Q: The target is a DUF2188 domain-containing protein, with this sequence: MSIDRIVFTVTRHEGQWAVEQDGRYFAHSREKEEAKAAANRHARAAQDEGRACQVRVLGEHGFLNG

The starting binder is this nanobody: QVQLVESGGGLVQAGGSLRLSCAASRSDIRLEYMGWYRQAPGKQRELVADITRGGRTHYADSVKGRFTIARDNAKNTAYLQMNSLKPEDTAVYYCNALYWNGYPTELWGQGTQVTVSS

Predicted structure:
Amino acid sequence: MSIDRIVFTVTRHEGQWAVEQDGRYFAHSREKEEAKAAANRHARAAQDEGRACQVRVLGEHGFLNG
Amino acid sequence: QVQLVESGGGLVQAGGSLRLSCAASRSDIRLEYMGWYRQAPGKQRELVADITRGGRTHYADSVKGRFTIARDNAKNTAYLQMNSLKPEDTAVYYCNALYWNGYPTELWGQGTQVTVSS
């Protein structure tokens, strides 16, 4: 992860979908869309505080900033 | 321990209005984000509207122009004003918040039913 940008990664963890950030996993769900929603709301909160961020989703090539 | 309590749901006729409230059980914590999600039977839960601590809002396309979200940071309370309600808005509405307590924490309310009759 870049020191200038927070990266939230939607990935698999412990048999579920989860959001990973800086080595920590949270927002576990059986539904990928729930984990994606969680990553997006964390990114929106960080952007509101003036932080640059990026959301990455396992298996998807597009990038969602913020 | 922090809880979110929703209120304001109920039965209303199409074209009517409802105002949902979501209050955190503590006012001495910083909620970075508050939002409303809804889920109808057999469907995935979807974002309705959210608001950051700084006041930036986002709305689902299906509710733009009809719903307004606001928050009172001193009370850790979010409000969803729902106007021009349609039967398609029928769902359980869930409040969500983000809270930092040394660790990113997501809070969810128990849900409040909104039923819009034609």

A: All structures and outcomes here are computed predictions, plausible but not confirmed by measurement.

Q: Numbering each chain sequentially, binder L98 in CDR3 rests against target R41 and H42. Would L98I be a gain or a loss for binding?

A: A predicted gain, and this variant becomes the template. I98 meets the same helix residues, while framework Q44 and R45 gain packing against target E33 and E34. Isoleucine branches closer to the backbone, which may fit this surface better.

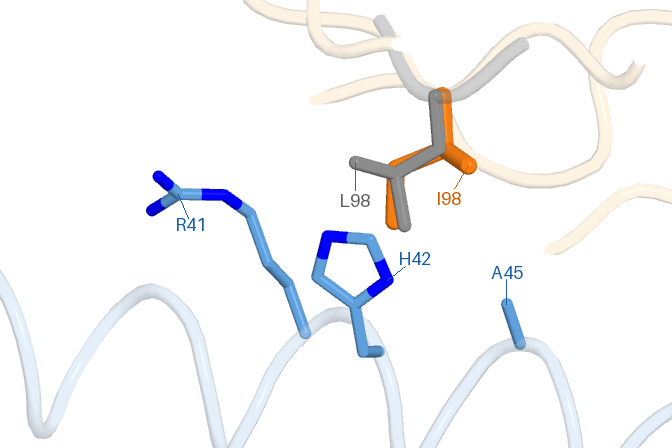
L98I beside target R41, H42 and A45, with the old side chain gray, the new one orange and target residues blue. The close-ups each come from a single predicted structure, whose polar contacts are dashed; the description keeps to bonds found in a majority of the models.

Q: In CDR1, binder E32 lies near the like-charged target E49, and Y33 leans on target R41. Could E32R with Y33S boost affinity?

A: Yes, binding is predicted to improve, and both mutations join the template. The pose shifts, R32 forms a salt bridge with target E49, and S33 hydrogen-bonds to target R41, which loses its bond to binder Y37. Turning repulsion into attraction plausibly helps, though neither mutation can be credited alone.

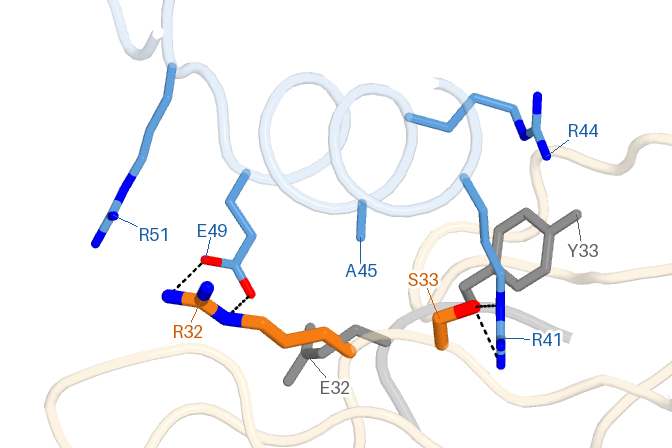
E32R and Y33S with target R41, R44, A45, E49 and R51.

Q: Binder I98 lies against target R41 and H42. Characterise the binding outcome of I98E.

A: Greatly impaired predicted binding. E98 hydrogen-bonds to target H42 but loses the packing against both residues. This spot seems to prefer a nonpolar side chain, despite the nearby positive charge.

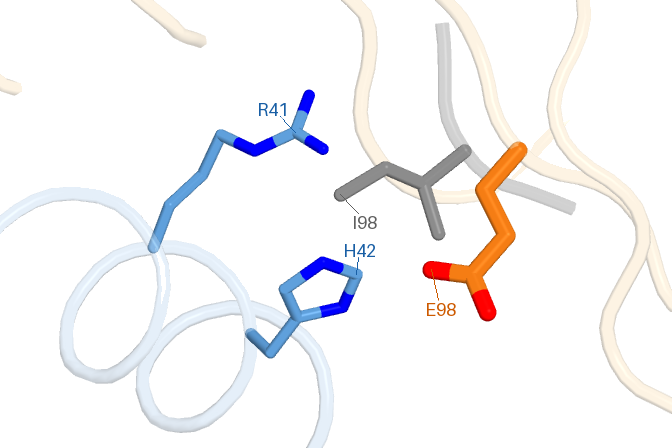
I98E with target R41 and H42.

Q: In CDR3, binder N101 has no stable target contact, and Y103 touches target R24. Would N101D with Y103R be a gain or a loss?

A: Neither one, by prediction, so the template stands. D101 makes no steady contact either, and R103 still touches target R24, which may be why little changes.

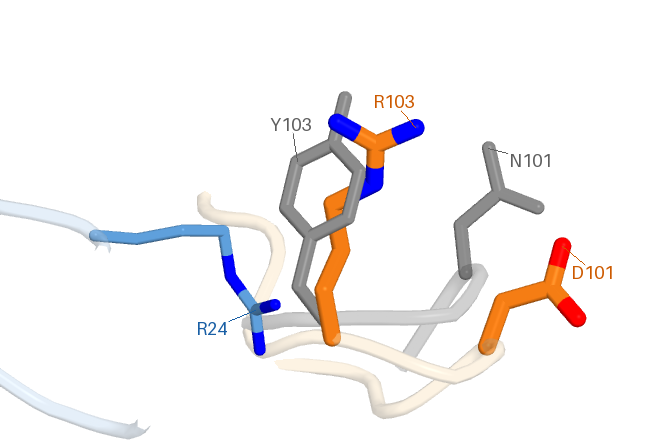
N101D and Y103R with target R24.

Q: Binder G54 in CDR2 makes a backbone hydrogen bond to target D48, and N96 in CDR3 hydrogen-bonds to target R41. Could G54Y with N96H strengthen binding?

A: No, predicted binding falls sharply. Y54 lies against target D48 and E49 without the backbone bond. H96 still bonds to target R41, but binder S33 no longer does. New contacts, including a salt bridge from binder R56 to target D48, apparently cannot make up for the disturbance.

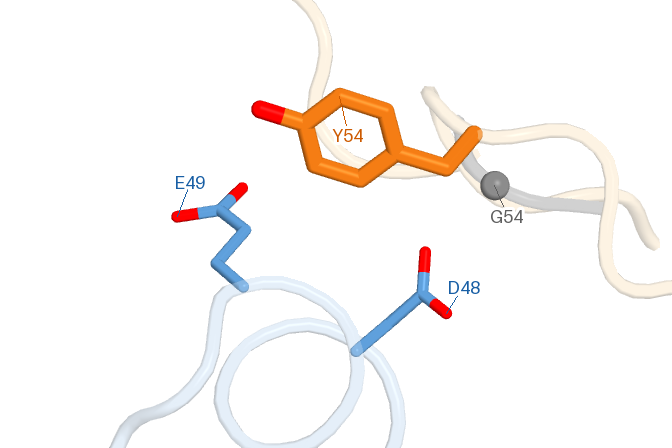
G54Y with target D48 and E49.

Q: Binder Y103 sits against target R24 in the template. How would you characterise Y103R alone?

A: Essentially unchanged predicted binding, so Y103 stays. R103 keeps that packing while bringing like charges together, and binder P104 loses contact with target H42. The position appears tolerant.

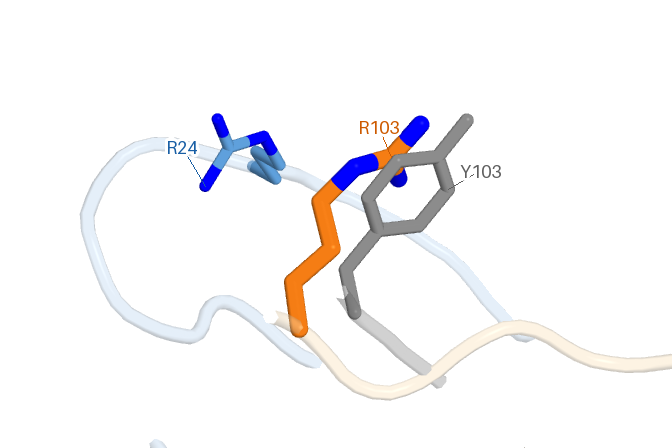
Y103R with target R24.

Q: Binder R56 in CDR2 hydrogen-bonds to target Q47, and I98 contacts target R41 and H42. Would R56K with I98V be a gain or a loss?

A: A predicted loss. K56 only grazes target Q47 and D48, and V98 reaches target H42 but not R41. Both side chains are shorter, and either could be responsible.

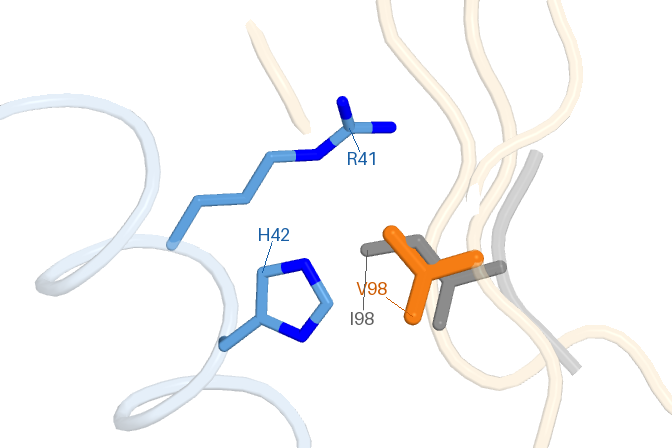
I98V with target R41 and H42.

Q: Binder G54 has its backbone bond to target D48, while E106 in CDR3 just brushes target H42. Could G54T with E106R boost affinity?

A: No, expected binding drops steeply, and the binder cannot be placed reliably. Threonine might strain a backbone shape that suits glycine, or arginine might repel target R41, but there are no trustworthy contacts to decide by.

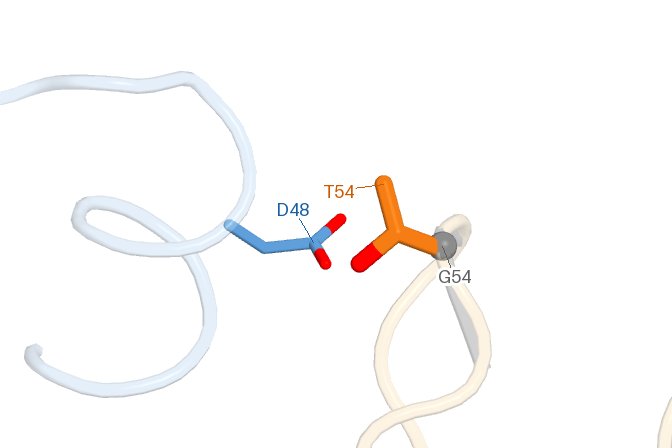
G54T near target D48, with the variant laid onto the template's pose.

Q: Binder L31 in CDR1 makes no lasting target contact. Characterise the outcome of L31I.

A: Predicted binding is about the same, and L31 stays. I31 does not engage the target either, so this conservative swap probably leaves the interface alone.

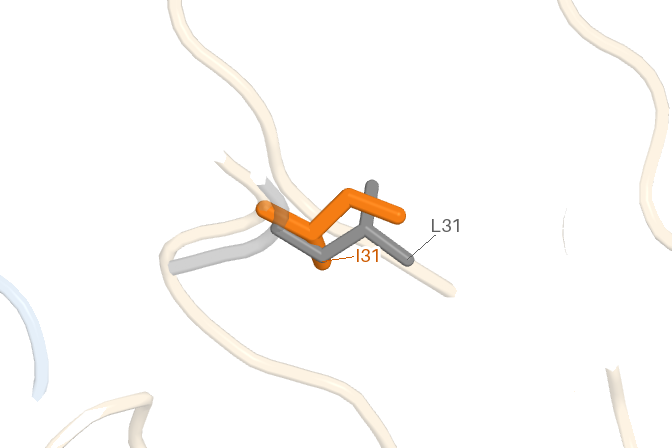
L31I, with no target residue close enough to be drawn.

Q: Would R56I, replacing the binder's hydrogen-bond partner for target Q47, be a gain or a loss?

A: Neither one in the predictions, and the template keeps R56. I56 gives up the bond and settles against target D48. Either the bond matters little or the new packing offsets it.

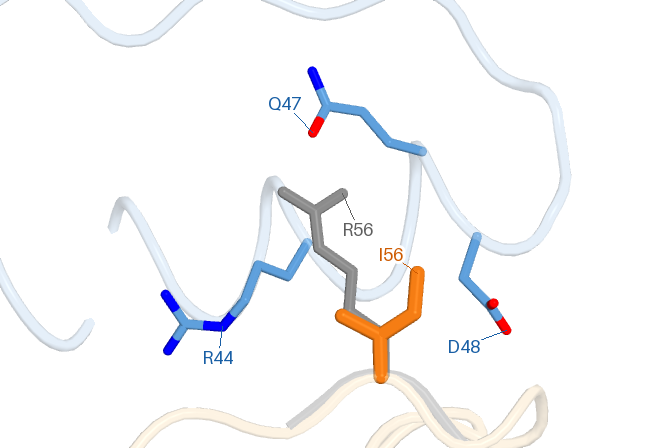
R56I with target R44, Q47 and D48.

Q: In CDR2, binder D50 touches target R41 and forms a salt bridge with target R44, while R53 skims target D48. Could D50A with R53S improve binding?

A: No, it is predicted to weaken binding greatly, and no dependable pose emerges. Removing an acid beside two target arginines is the likelier cause, although R53S may contribute.

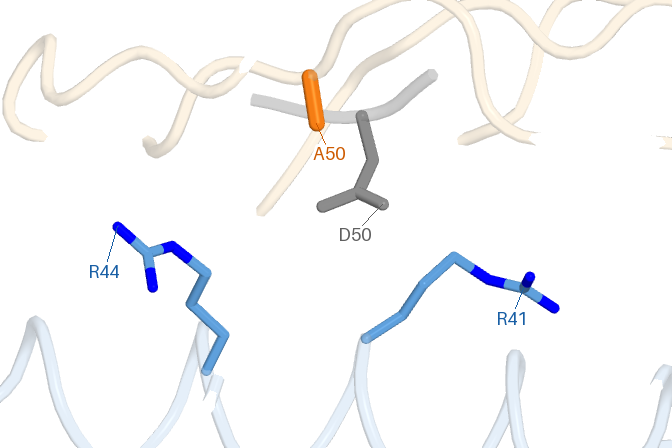
D50A with target R41 and R44.

Q: Binder D50 pairs with target R44, and A97 in CDR3 lies at the edge of contact with target R41. Characterise the outcome of D50M with A97V.

A: Severely impaired predicted binding. M50 rests on target R44 and A45, V97 has no steady contact, and binder S33 loses its bond to target R41. Binder E106 gains a salt bridge to that arginine, but the one from position 50 is gone, and nonpolar packing seems a poor substitute. A97V may share the blame.

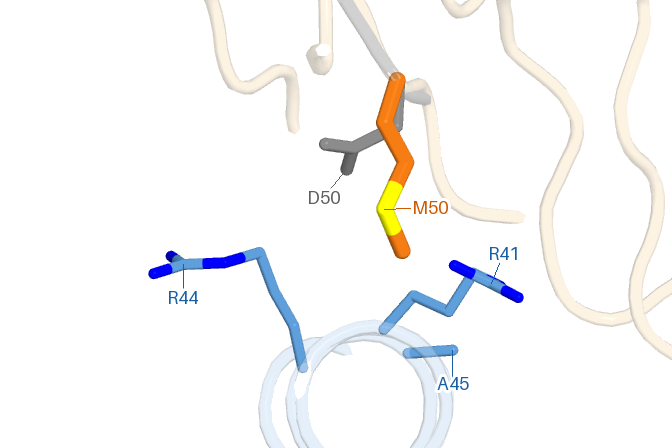
D50M with target R41, R44 and A45, the old binder laid onto the new pose.

Q: In CDR1, binder R30 lightly touches target E49, and G35 hardly reaches target R41. Would R30F with G35R be a gain or a loss?

A: A large predicted loss, with the binder's placement uncertain. An arginine replacing glycine could crowd and repel target R41, but that is conjecture, and the two mutations are not separated.

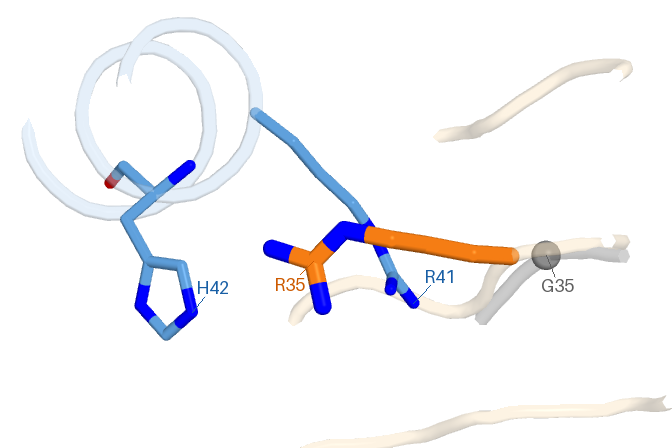
G35R near target R41 and H42, with the variant laid onto the template's pose.

Q: Binder I98 spans target R41 and H42. Could I98V alone boost affinity?

A: No, it reduces predicted binding. V98 keeps only the contact with target H42, suggesting that isoleucine's extra carbon is needed to reach R41. This mutation could therefore account for the loss when paired with R56K.

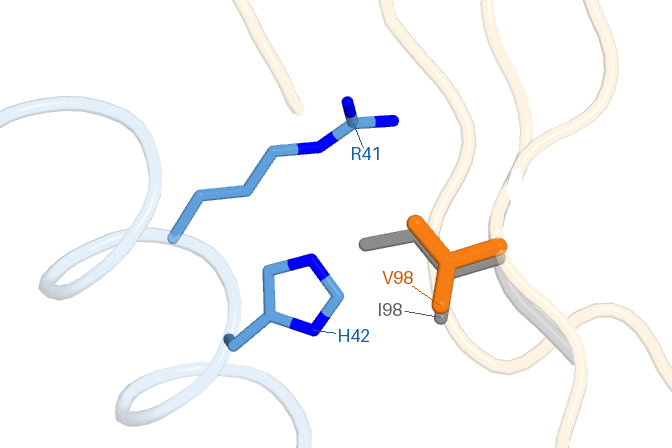
I98V with target R41 and H42.

Q: Binder R32 and D50 form salt bridges with target E49 and R44, respectively. Characterise the outcome of R32A with D50S.

A: Much weaker predicted binding, with no reliable arrangement of the complex. Neither replacement is charged, which suggests that at least one of these bridges anchors the binder.

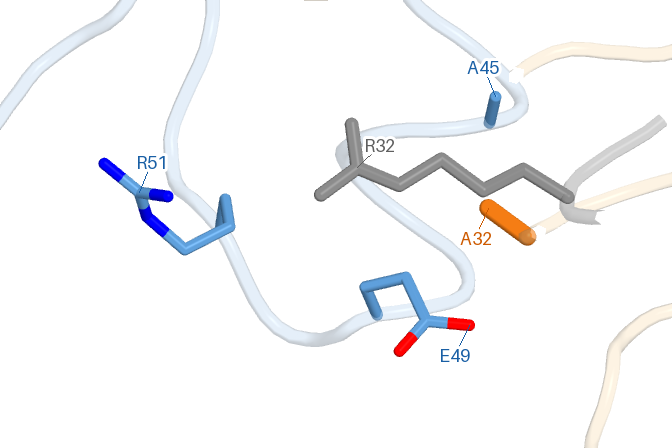
R32A with target A45, E49 and R51.

Q: Binder G54 bonds to target D48, and N96 to target R41. Would G54H with N96Y be a gain or a loss?

A: A computed loss. H54 keeps the backbone bond and adds hydrogen bonds to target D48, but Y96 only leans on target R41. Binder R32 loses its salt bridge and S33 its hydrogen bond, although Y37 gains a bond to target R41. The larger side chains may win local contacts at the expense of the wider network.

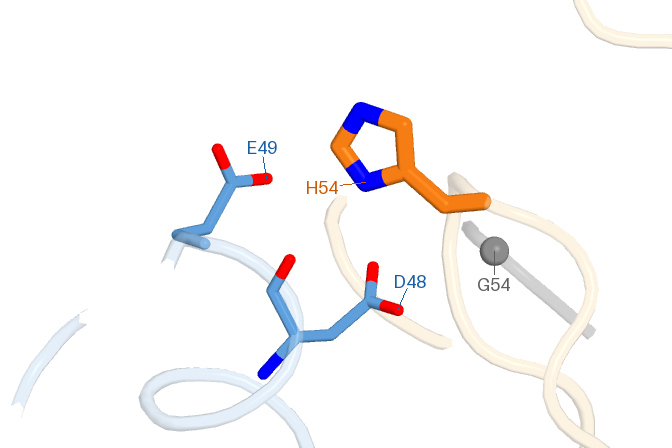
G54H with target D48 and E49.

Q: Binder T52 in CDR2 touches target R44 and hydrogen-bonds to target D48, while I98 covers target R41 and H42. Could T52N with I98D strengthen binding?

A: No, predicted binding is far weaker, and the pose is too uncertain to read. An acid at binder position 98 is a plausible cause, given I98E, but T52N may also hurt.

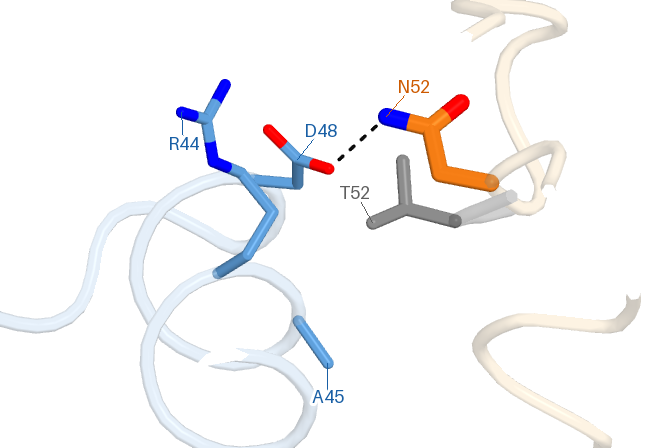
T52N with target R44, A45 and D48.

Q: Binder S33 hydrogen-bonds to target R41. Characterise the binding outcome of S33E.

A: Strongly impaired predicted binding. E33 presses against target R41, H42 and A45 and bonds to H42 instead. Binder R32 loses its salt bridge, I98 its contact with target R41, and P104 its contact with target H42. Glutamate seems to unsettle its neighbours without pairing with the arginine.

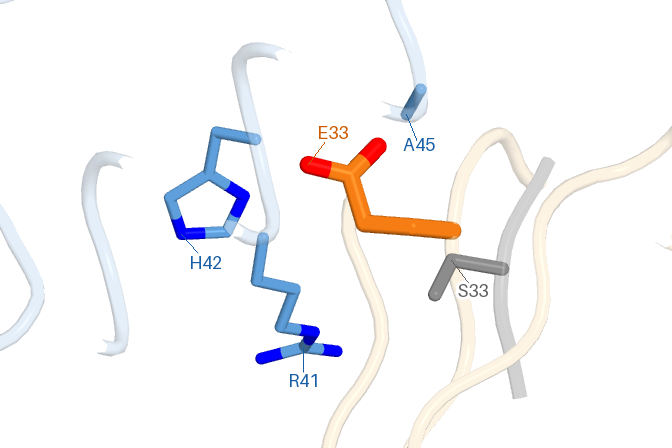
S33E with target R41, H42 and A45.

Q: Which design is best overall?

A: The template carrying L98I, E32R and Y33S: QVQLVESGGGLVQAGGSLRLSCAASRSDIRLRSMGWYRQAPGKQRELVADITRGGRTHYADSVKGRFTIARDNAKNTAYLQMNSLKPEDTAVYYCNAIYWNGYPTELWGQGTQVTVSS

It is predicted to bind far better than the starting nanobody, with moderate confidence in the modelled interface.

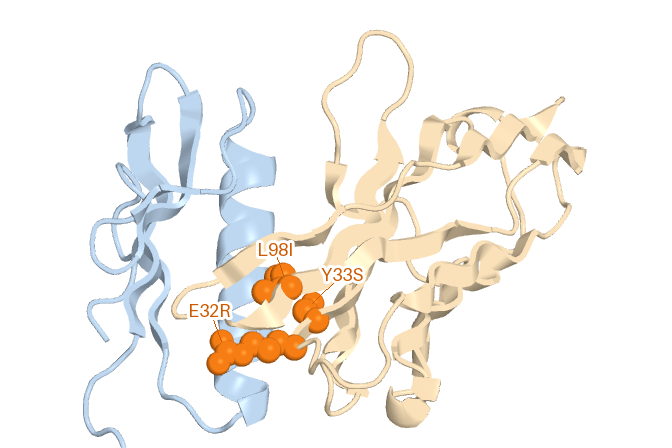
The final complex, with the target pale blue, the binder pale orange and the side chains that differ from the start as orange spheres.

Q: What does this target want from a binder?

A: The predictions favor a close match to the helical face running from target R41 to E49. That means complementary charges, with binder R32 opposite target E49 and binder D50 opposite target R44. Around target R41, they favor compact, neutral hydrogen-bonding side chains, binder S33 and N96, along with isoleucine at binder position 98, which also covers target H42. Binder T52 and the G54 backbone hold target D48. The evidence is most direct at positions 33 and 98, since the others change only in pairs.

The predictions disfavor acids at binder positions 33 and 98, shortening I98 to valine, and variants that remove D50 or enlarge G35, G54 or N96. Binder positions 31, 56, 101 and 103 tolerate some change without benefit. Extra contacts appear to be worth little when they disrupt the network around target R41.